The binder covered a patch of lactoylglutathione lyase made of several strands, an acidic loop and a neighboring helix. The strands offered aromatic and aliphatic side chains mixed with polar ones, while the helix presented acidic residues followed by nonpolar ones.

Target sequence: MKMKYTILYVNDVEASIHFYQHVLGFPIKLRVESYVEFDTGDVTLSINSRQDVKEALGLPVPEANQASHTFEIGFVVDDVEQTIASMKKKGVSIIKEPAKKPWGQTVAYVSDPDGHFIEICDAVS

The starting minibinder had 86 residues: SASEELARALREAARAMREAAARSPEAFERTRRESMERLRRKHRSLGGGDVSEESLMFAMGSVVARARRRGEPGADDDLDVHRRFF

All structures and binding effects described here were computed, not measured.

At the start, binder helix 1 rested against target V32. Helix 3 ran from target Y5, I7 and Y35 to the acidic D52 and E55, and helix 4 reached target A56. Each variant carried swaps in the binder and was compared with the reference, the best design up to that point.

## Variant 1

Swapping E to F at position 54 and H to F at position 82 made predicted binding about the same. In helix 3, F54 added target I7 to the old contact with Y5, and in helix 4, F82 settled against target A56. Binder F58 shifted off target Y5 and binder L79 left A56, so gains and losses may have canceled. The starting design remained the reference.

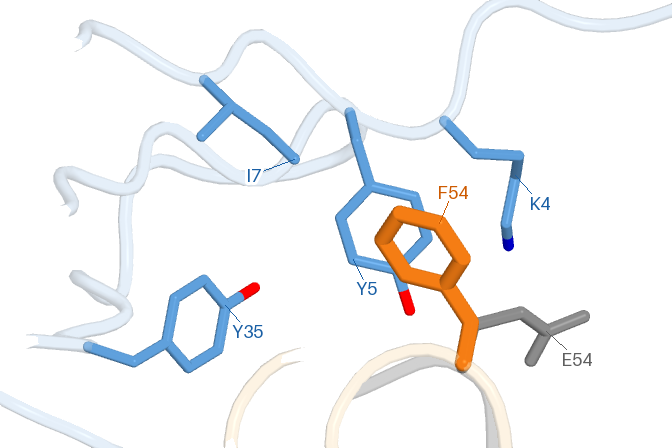
E to F at position 54 near target Y5 and I7, with the old side chain gray, the new one orange and target residues blue. Dashes in these pictures mark polar contacts in a single prediction; the text follows the consensus of the predictions, so the two can differ.

## Variant 2

The predicted effect of E to P at position 4 and M to L at position 17 was essentially nil. Neither helix 1 position held a steady target contact, before or after. Binder S3 lost its hydrogen bond to the backbone of target R31 at no evident cost, and neither swap was kept.

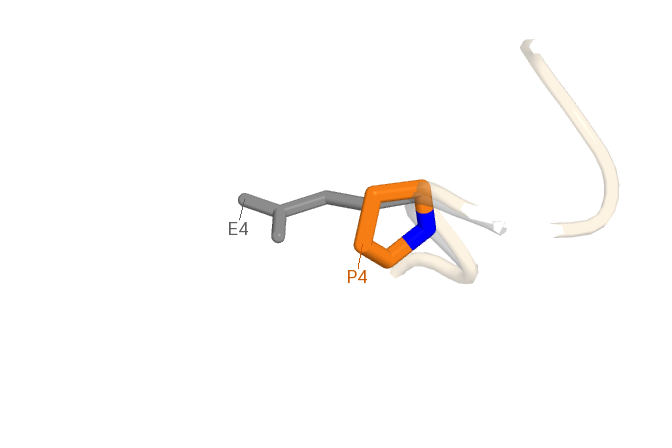
E to P at position 4, with no target residue close enough to draw.

## Variant 3

I'd call L to A at position 6, with S to R at position 52, a loser for predicted binding. The shortened helix 1 side chain only grazed target V32. In the loop before helix 3, R52 gave up serine's hydrogen bond to target Y5 and put a positive charge near target K4. Lost packing, repulsion or both could explain the decline.

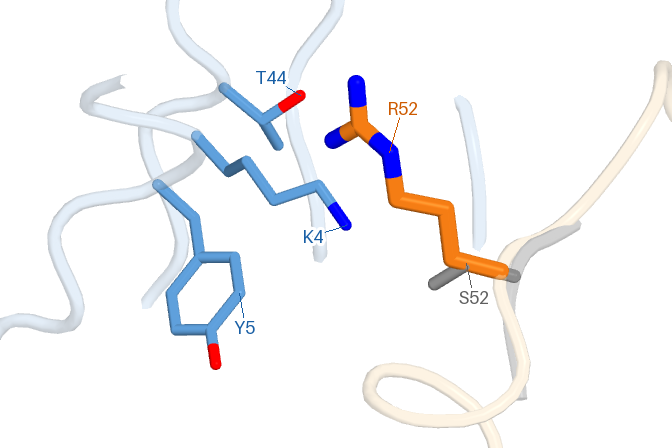
S to R at position 52, near target K4, Y5 and T44.

## Variant 4

After F to M at position 58 and H to Y at position 82, predicted affinity was about the same. M58 retained target I7 and Y35 but lost Y5, while Y82 lay against target A56 and L57. An aromatic ring at 58 thus seemed dispensable, at least alongside Y82. The reference stood.

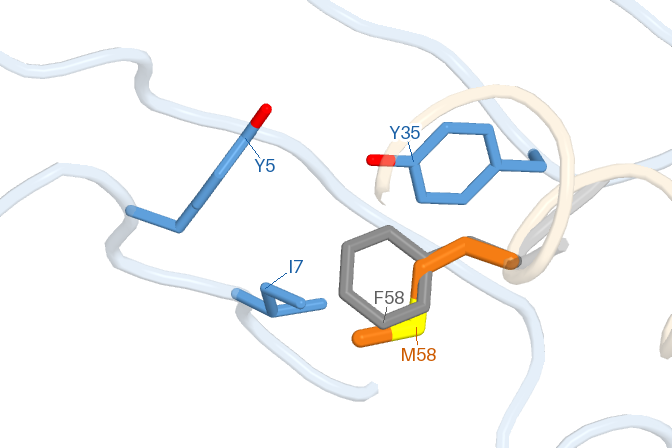
F to M at position 58, beside target Y5, I7 and Y35.

## Variant 5

In silico, R to T at position 66 and R to Y at position 68 left affinity roughly unchanged. These helix 3 arginines had formed salt bridges to target D52 and E55, respectively. T66 kept only a contact with target E33, and Y68 merely brushed E55. Binder R69 still paired with both acids, perhaps cushioning the loss. Neither swap was adopted.

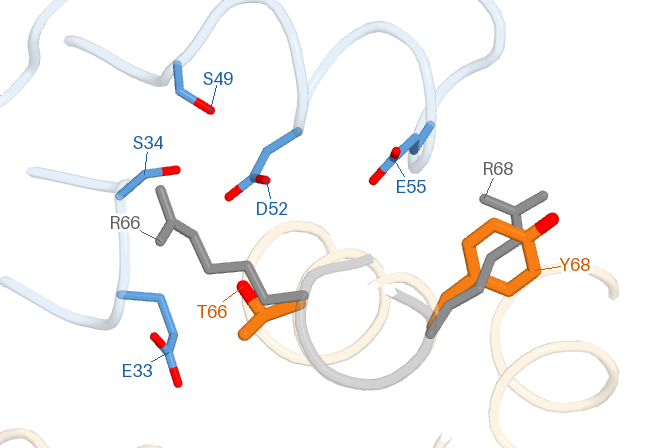
R to T at position 66 and R to Y at position 68, near target E33, D52 and E55.

## Variant 6

Four swaps, E to F at position 54, F to N at 58, G to A at 61 and H to F at 82, made predicted binding stronger. F54 covered target Y5 and I7, which F58 had contacted. The smaller N58 stayed against target Y35 and formed a backbone hydrogen bond with target N48. A61 lightly touched the target helix, where F82 rested on A56 and L57.

Since F54 and F82 had been neutral in variant 1, the gain apparently needed N58, A61 or both. Asparagine may have left more room for F54, and alanine may have steadied helix 3. This became the reference.

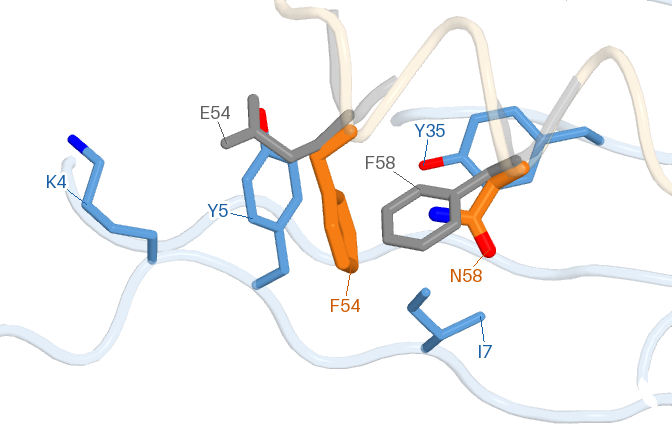
F to N at position 58 and E to F at position 54, beside target Y5, I7 and Y35.

## Variant 7

F to E at position 54 with S to V at position 62 had a strongly unfavorable predicted effect. F54 had covered target Y5 and I7, and S62 had hydrogen bonded to target S34 and D52. Glutamate removed the ring and valine the hydroxyl, but the variant could not be placed reliably on the target, so its contacts were unknown.

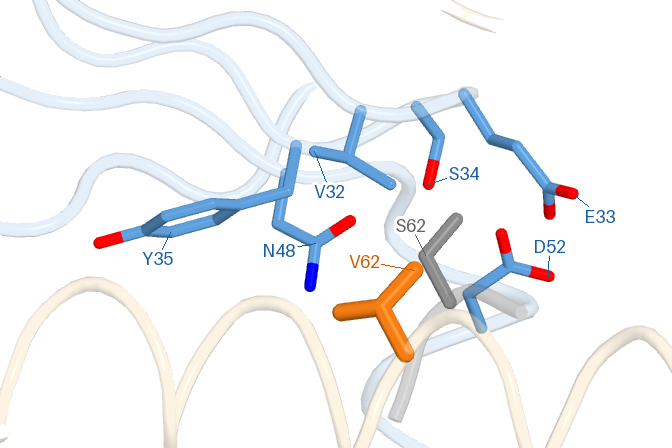
S to V at position 62, near target S34, N48 and D52.

## Variant 8

I'd count L to F at position 6, with F to L at position 86, as a loser for modelled affinity. F6 still met target V32, and the terminal L86 made closer contact with target L57. However, binder S3 and N58 lost their hydrogen bonds to target R31 and N48. The bulkier ring may have nudged the binder out of position.

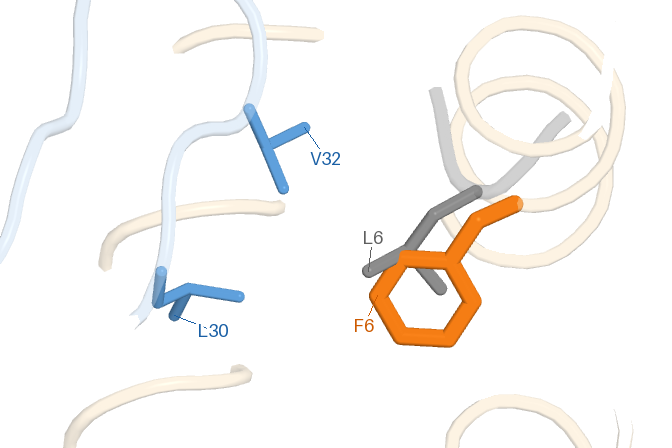
L to F at position 6, beside target L30 and V32.

## Variant 9

After R to E at position 69 and R to D at position 83, predicted affinity was far lower. R69 had formed salt bridges with target D52 and E55, whereas E69 faced them with a negative charge of its own. In helix 4, D83 lost arginine's contact with target A56. Repulsion from this acidic patch was a likely cause.

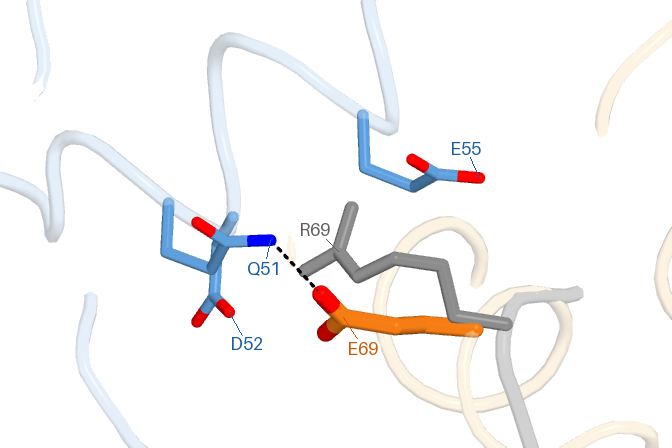
R to E at position 69 near target Q51, D52 and E55, with the old binder laid onto the new pose.

## Variant 10

In silico, L to R at position 6 and N to G at position 58 sharply lowered affinity. R6 still touched target V32 but brought charge to a nonpolar contact. G58 kept the backbone hydrogen bond to target N48, yet had no side chain to rest against Y35. Glycine could also have loosened helix 3.

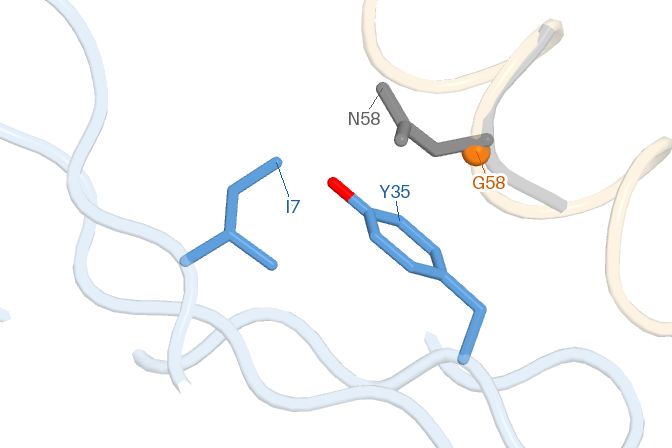
N to G at position 58, near target I7 and Y35.

## Variant 11

The swaps S to E at position 3, A to L at 65, R to L at 83 and F to A at 86 made predicted binding much weaker. E3 lost serine's hydrogen bond to target R31, while L83 and A86 drew away from target A56 and L57. L65 spread from target D52 onto E55 and A56, but binder N58 and S62 each lost hydrogen bonding. The extra bulk may have displaced helix 3, though no swap was tested alone.

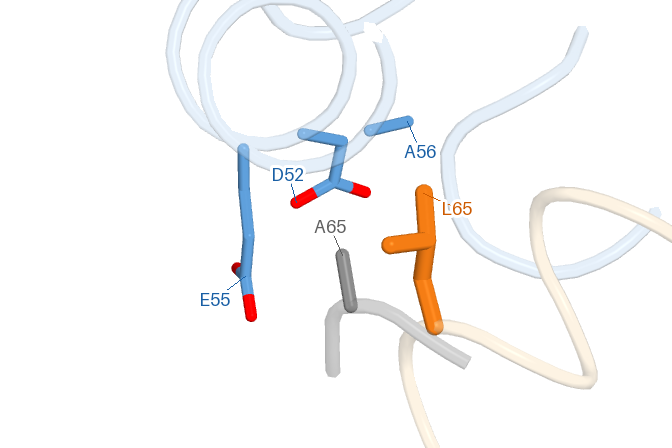
A to L at position 65, against target D52, E55 and A56.

## Variant 12

The predicted effect of M to R at position 57 and R to K at position 66 was favorable. M57 had skimmed target L57, and R57 made no lasting contact. K66 preserved the salt bridge to target D52 and the contact with E33, and it gained a hydrogen bond to S34 as binder S62 gave one up. Lysine's compact tip may have fitted this polar site better, although R57 could also have contributed. Both swaps entered the reference.

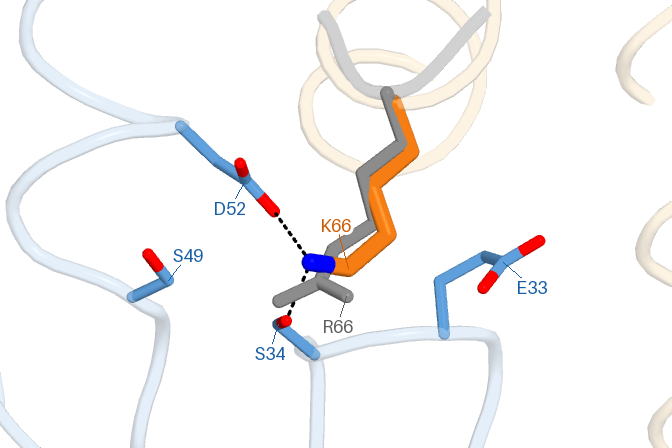
R to K at position 66, among target E33, S34 and D52.

## Variant 13

I'd call A to S at position 7, S to G at 52, R to I at 69 and F to L at 82 a heavy loser for predicted binding. S7 remained marginal near target V32. G52 lost the hydrogen bond to target Y5, I69 lost the salt bridges to D52 and E55, and L82 hardly reached A56. Binder F54 and S55 also let go of target Y5, so both ends of helix 3 seemed to have weakened.

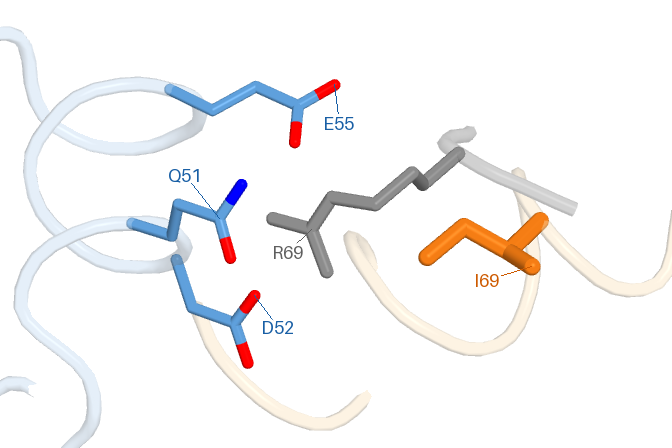
R to I at position 69, near target Q51, D52 and E55.

## Variant 14

After S to A at position 55 and K to M at position 66, modelled affinity was much lower. A55 could not make serine's hydrogen bonds to target Y5 and E37. Uncharged M66 still touched target E33 but lost the bonds to S34 and D52. An uncharged residue at 66 had been tolerated in variant 5, which cast suspicion on A55, though that reference was different.

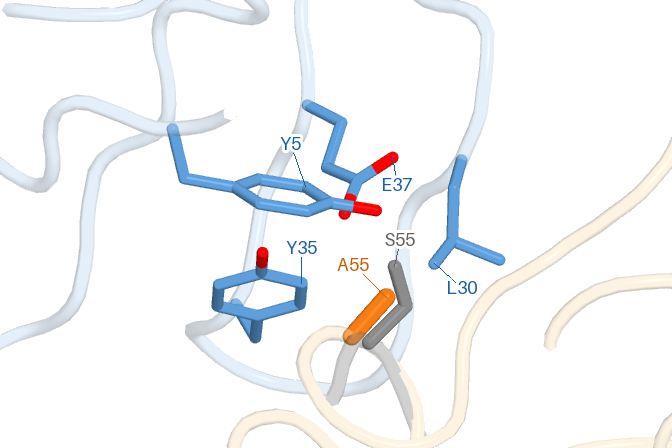
S to A at position 55, near target Y5, Y35 and E37.

## Variant 15

In silico, A to L at position 7 and F to V at position 82 greatly reduced affinity. L7 pressed against target E33, which alanine had only grazed, and binder L6 came off target V32. V82 lost the ring's contacts with target A56 and L57. Crowding at helix 1 and a gap at helix 4 were both plausible causes.

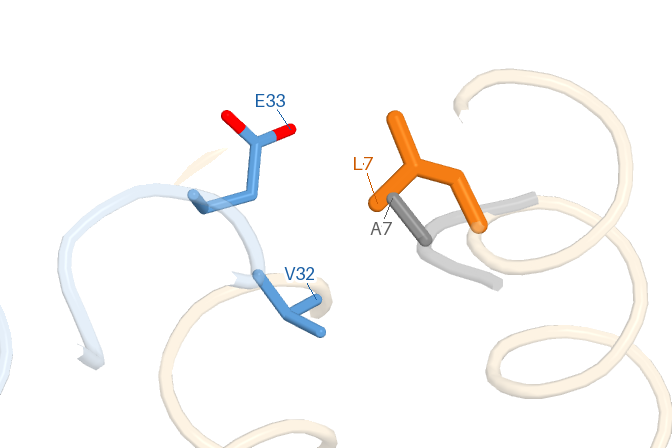
A to L at position 7, beside target V32 and E33.

## Variant 16

Swapping S to A at position 3, A to R at 7, V to A at 51 and A to V at 65 made predicted binding weaker. R7 gained a salt bridge to target E33, V65 touched more of the target helix, and the loop residue at 51 stayed peripheral. But A3 lost the hydrogen bond to target R31, and binder S52, F54 and S55 all lost their hold on target Y5. The new contacts apparently could not compensate.

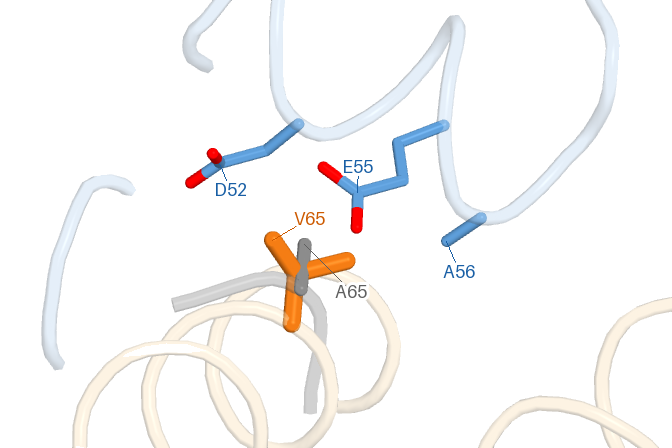
A to V at position 65, against target D52, E55 and A56.

## Variant 17

R to H at position 70 with L to K at position 79 had an unfavorable predicted effect. H70 lost arginine's salt bridge to target E33. In helix 4, K79 traded leucine's nonpolar contact with target A56 for one with E55, without forming a salt bridge. Binder N58 also lost its hydrogen bond to target N48. Any of these losses could have mattered.

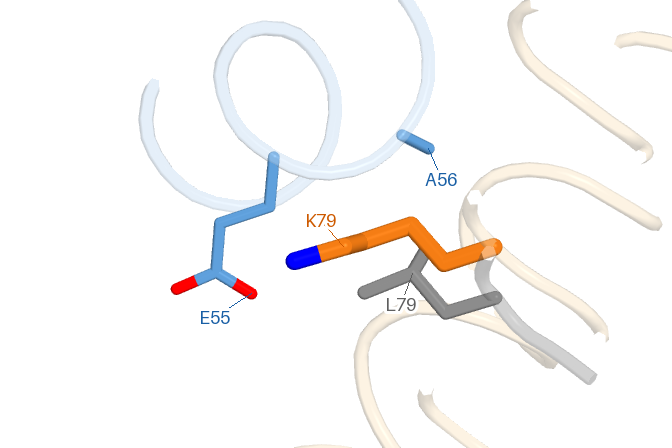
L to K at position 79, near target E55 and A56.

## Variant 18

I'd call L to F at position 56, with G to D at position 74, a winner for predicted binding. Neither the helix 3 position nor the loop position touched the target steadily, before or after, so direct contacts did not explain the gain. Elsewhere, binder S3 and A7 settled against target R31 and E33, and binder R11 formed a salt bridge with E33. A subtle adjustment of the fold may have brought helix 1 closer. This became the reference.

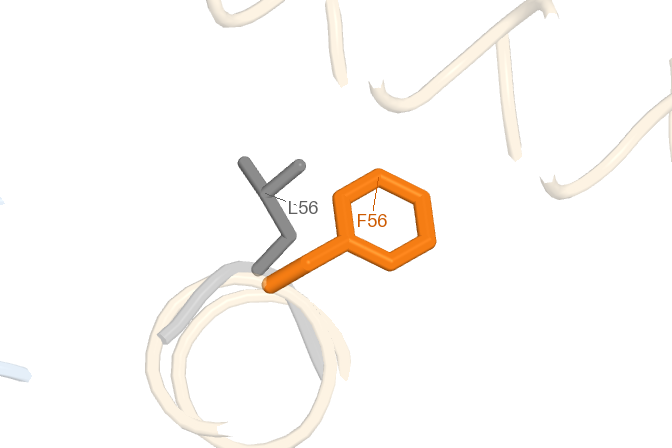
L to F at position 56, with no target residue near enough to draw.

## Variant 19

After L to T at position 6 and A to S at position 59, predicted affinity was lower. T6 scarcely reached target V32, while S59 still touched it but brought a hydroxyl to that nonpolar surface. Binder N58 and S62 lost hydrogen bonds to target N48 and D52. Both swaps made the surroundings of V32 more polar, which may have suited it poorly.

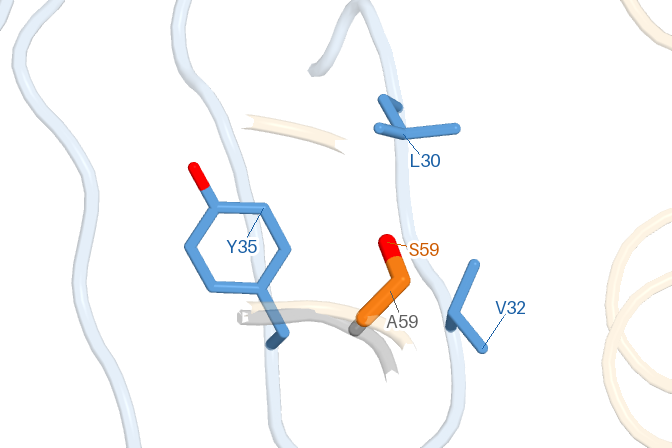
A to S at position 59, near target L30, V32 and Y35.

## What the predictions favored

The best design was variant 18, which combined the swaps of variants 6, 12 and 18. It was predicted to bind far better than the start, with a confidently modelled interface.

Final sequence: SASEELARALREAARAMREAAARSPEAFERTRRESMERLRRKHRSLGGGDVSEFSFRNAMASVVAKARRRGEPDADDDLDVFRRFF

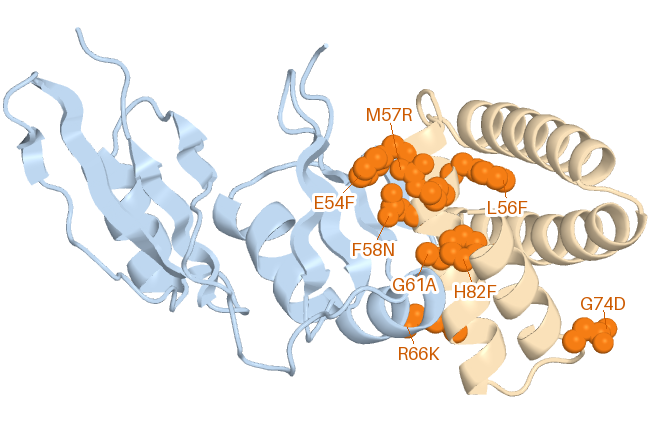
The final complex, with the target pale blue, the binder pale orange and side chains that differ from the start as orange spheres.

Because swaps always came in groups, preferences at single positions remained inferences. On the target's nonpolar spots, the predictions favored binder L6, L10 and A59 around V32, binder F54 over Y5 and I7, and binder L79 and an aromatic F82 at the A56 and L57 patch.

Between these spots, they favored compact polar side chains. Binder S52 and S55 hydrogen bonded to target Y5, with S55 also reaching E37. Binder N58 sat by target Y35 and N48, and binder S62 by target S34 and D52. Alanine suited the close approaches at binder positions 7, 61 and 65.

Opposite the target's acids, the predictions favored positive charge: binder K66 and R69 at D52, R69 at E55, and R11 and R70 at E33. They disfavored variants that put like charges together, replaced L6, enlarged A7 or A65, shrank F82, put glycine at 58, or removed the serine hydroxyls at 52, 55 or 62.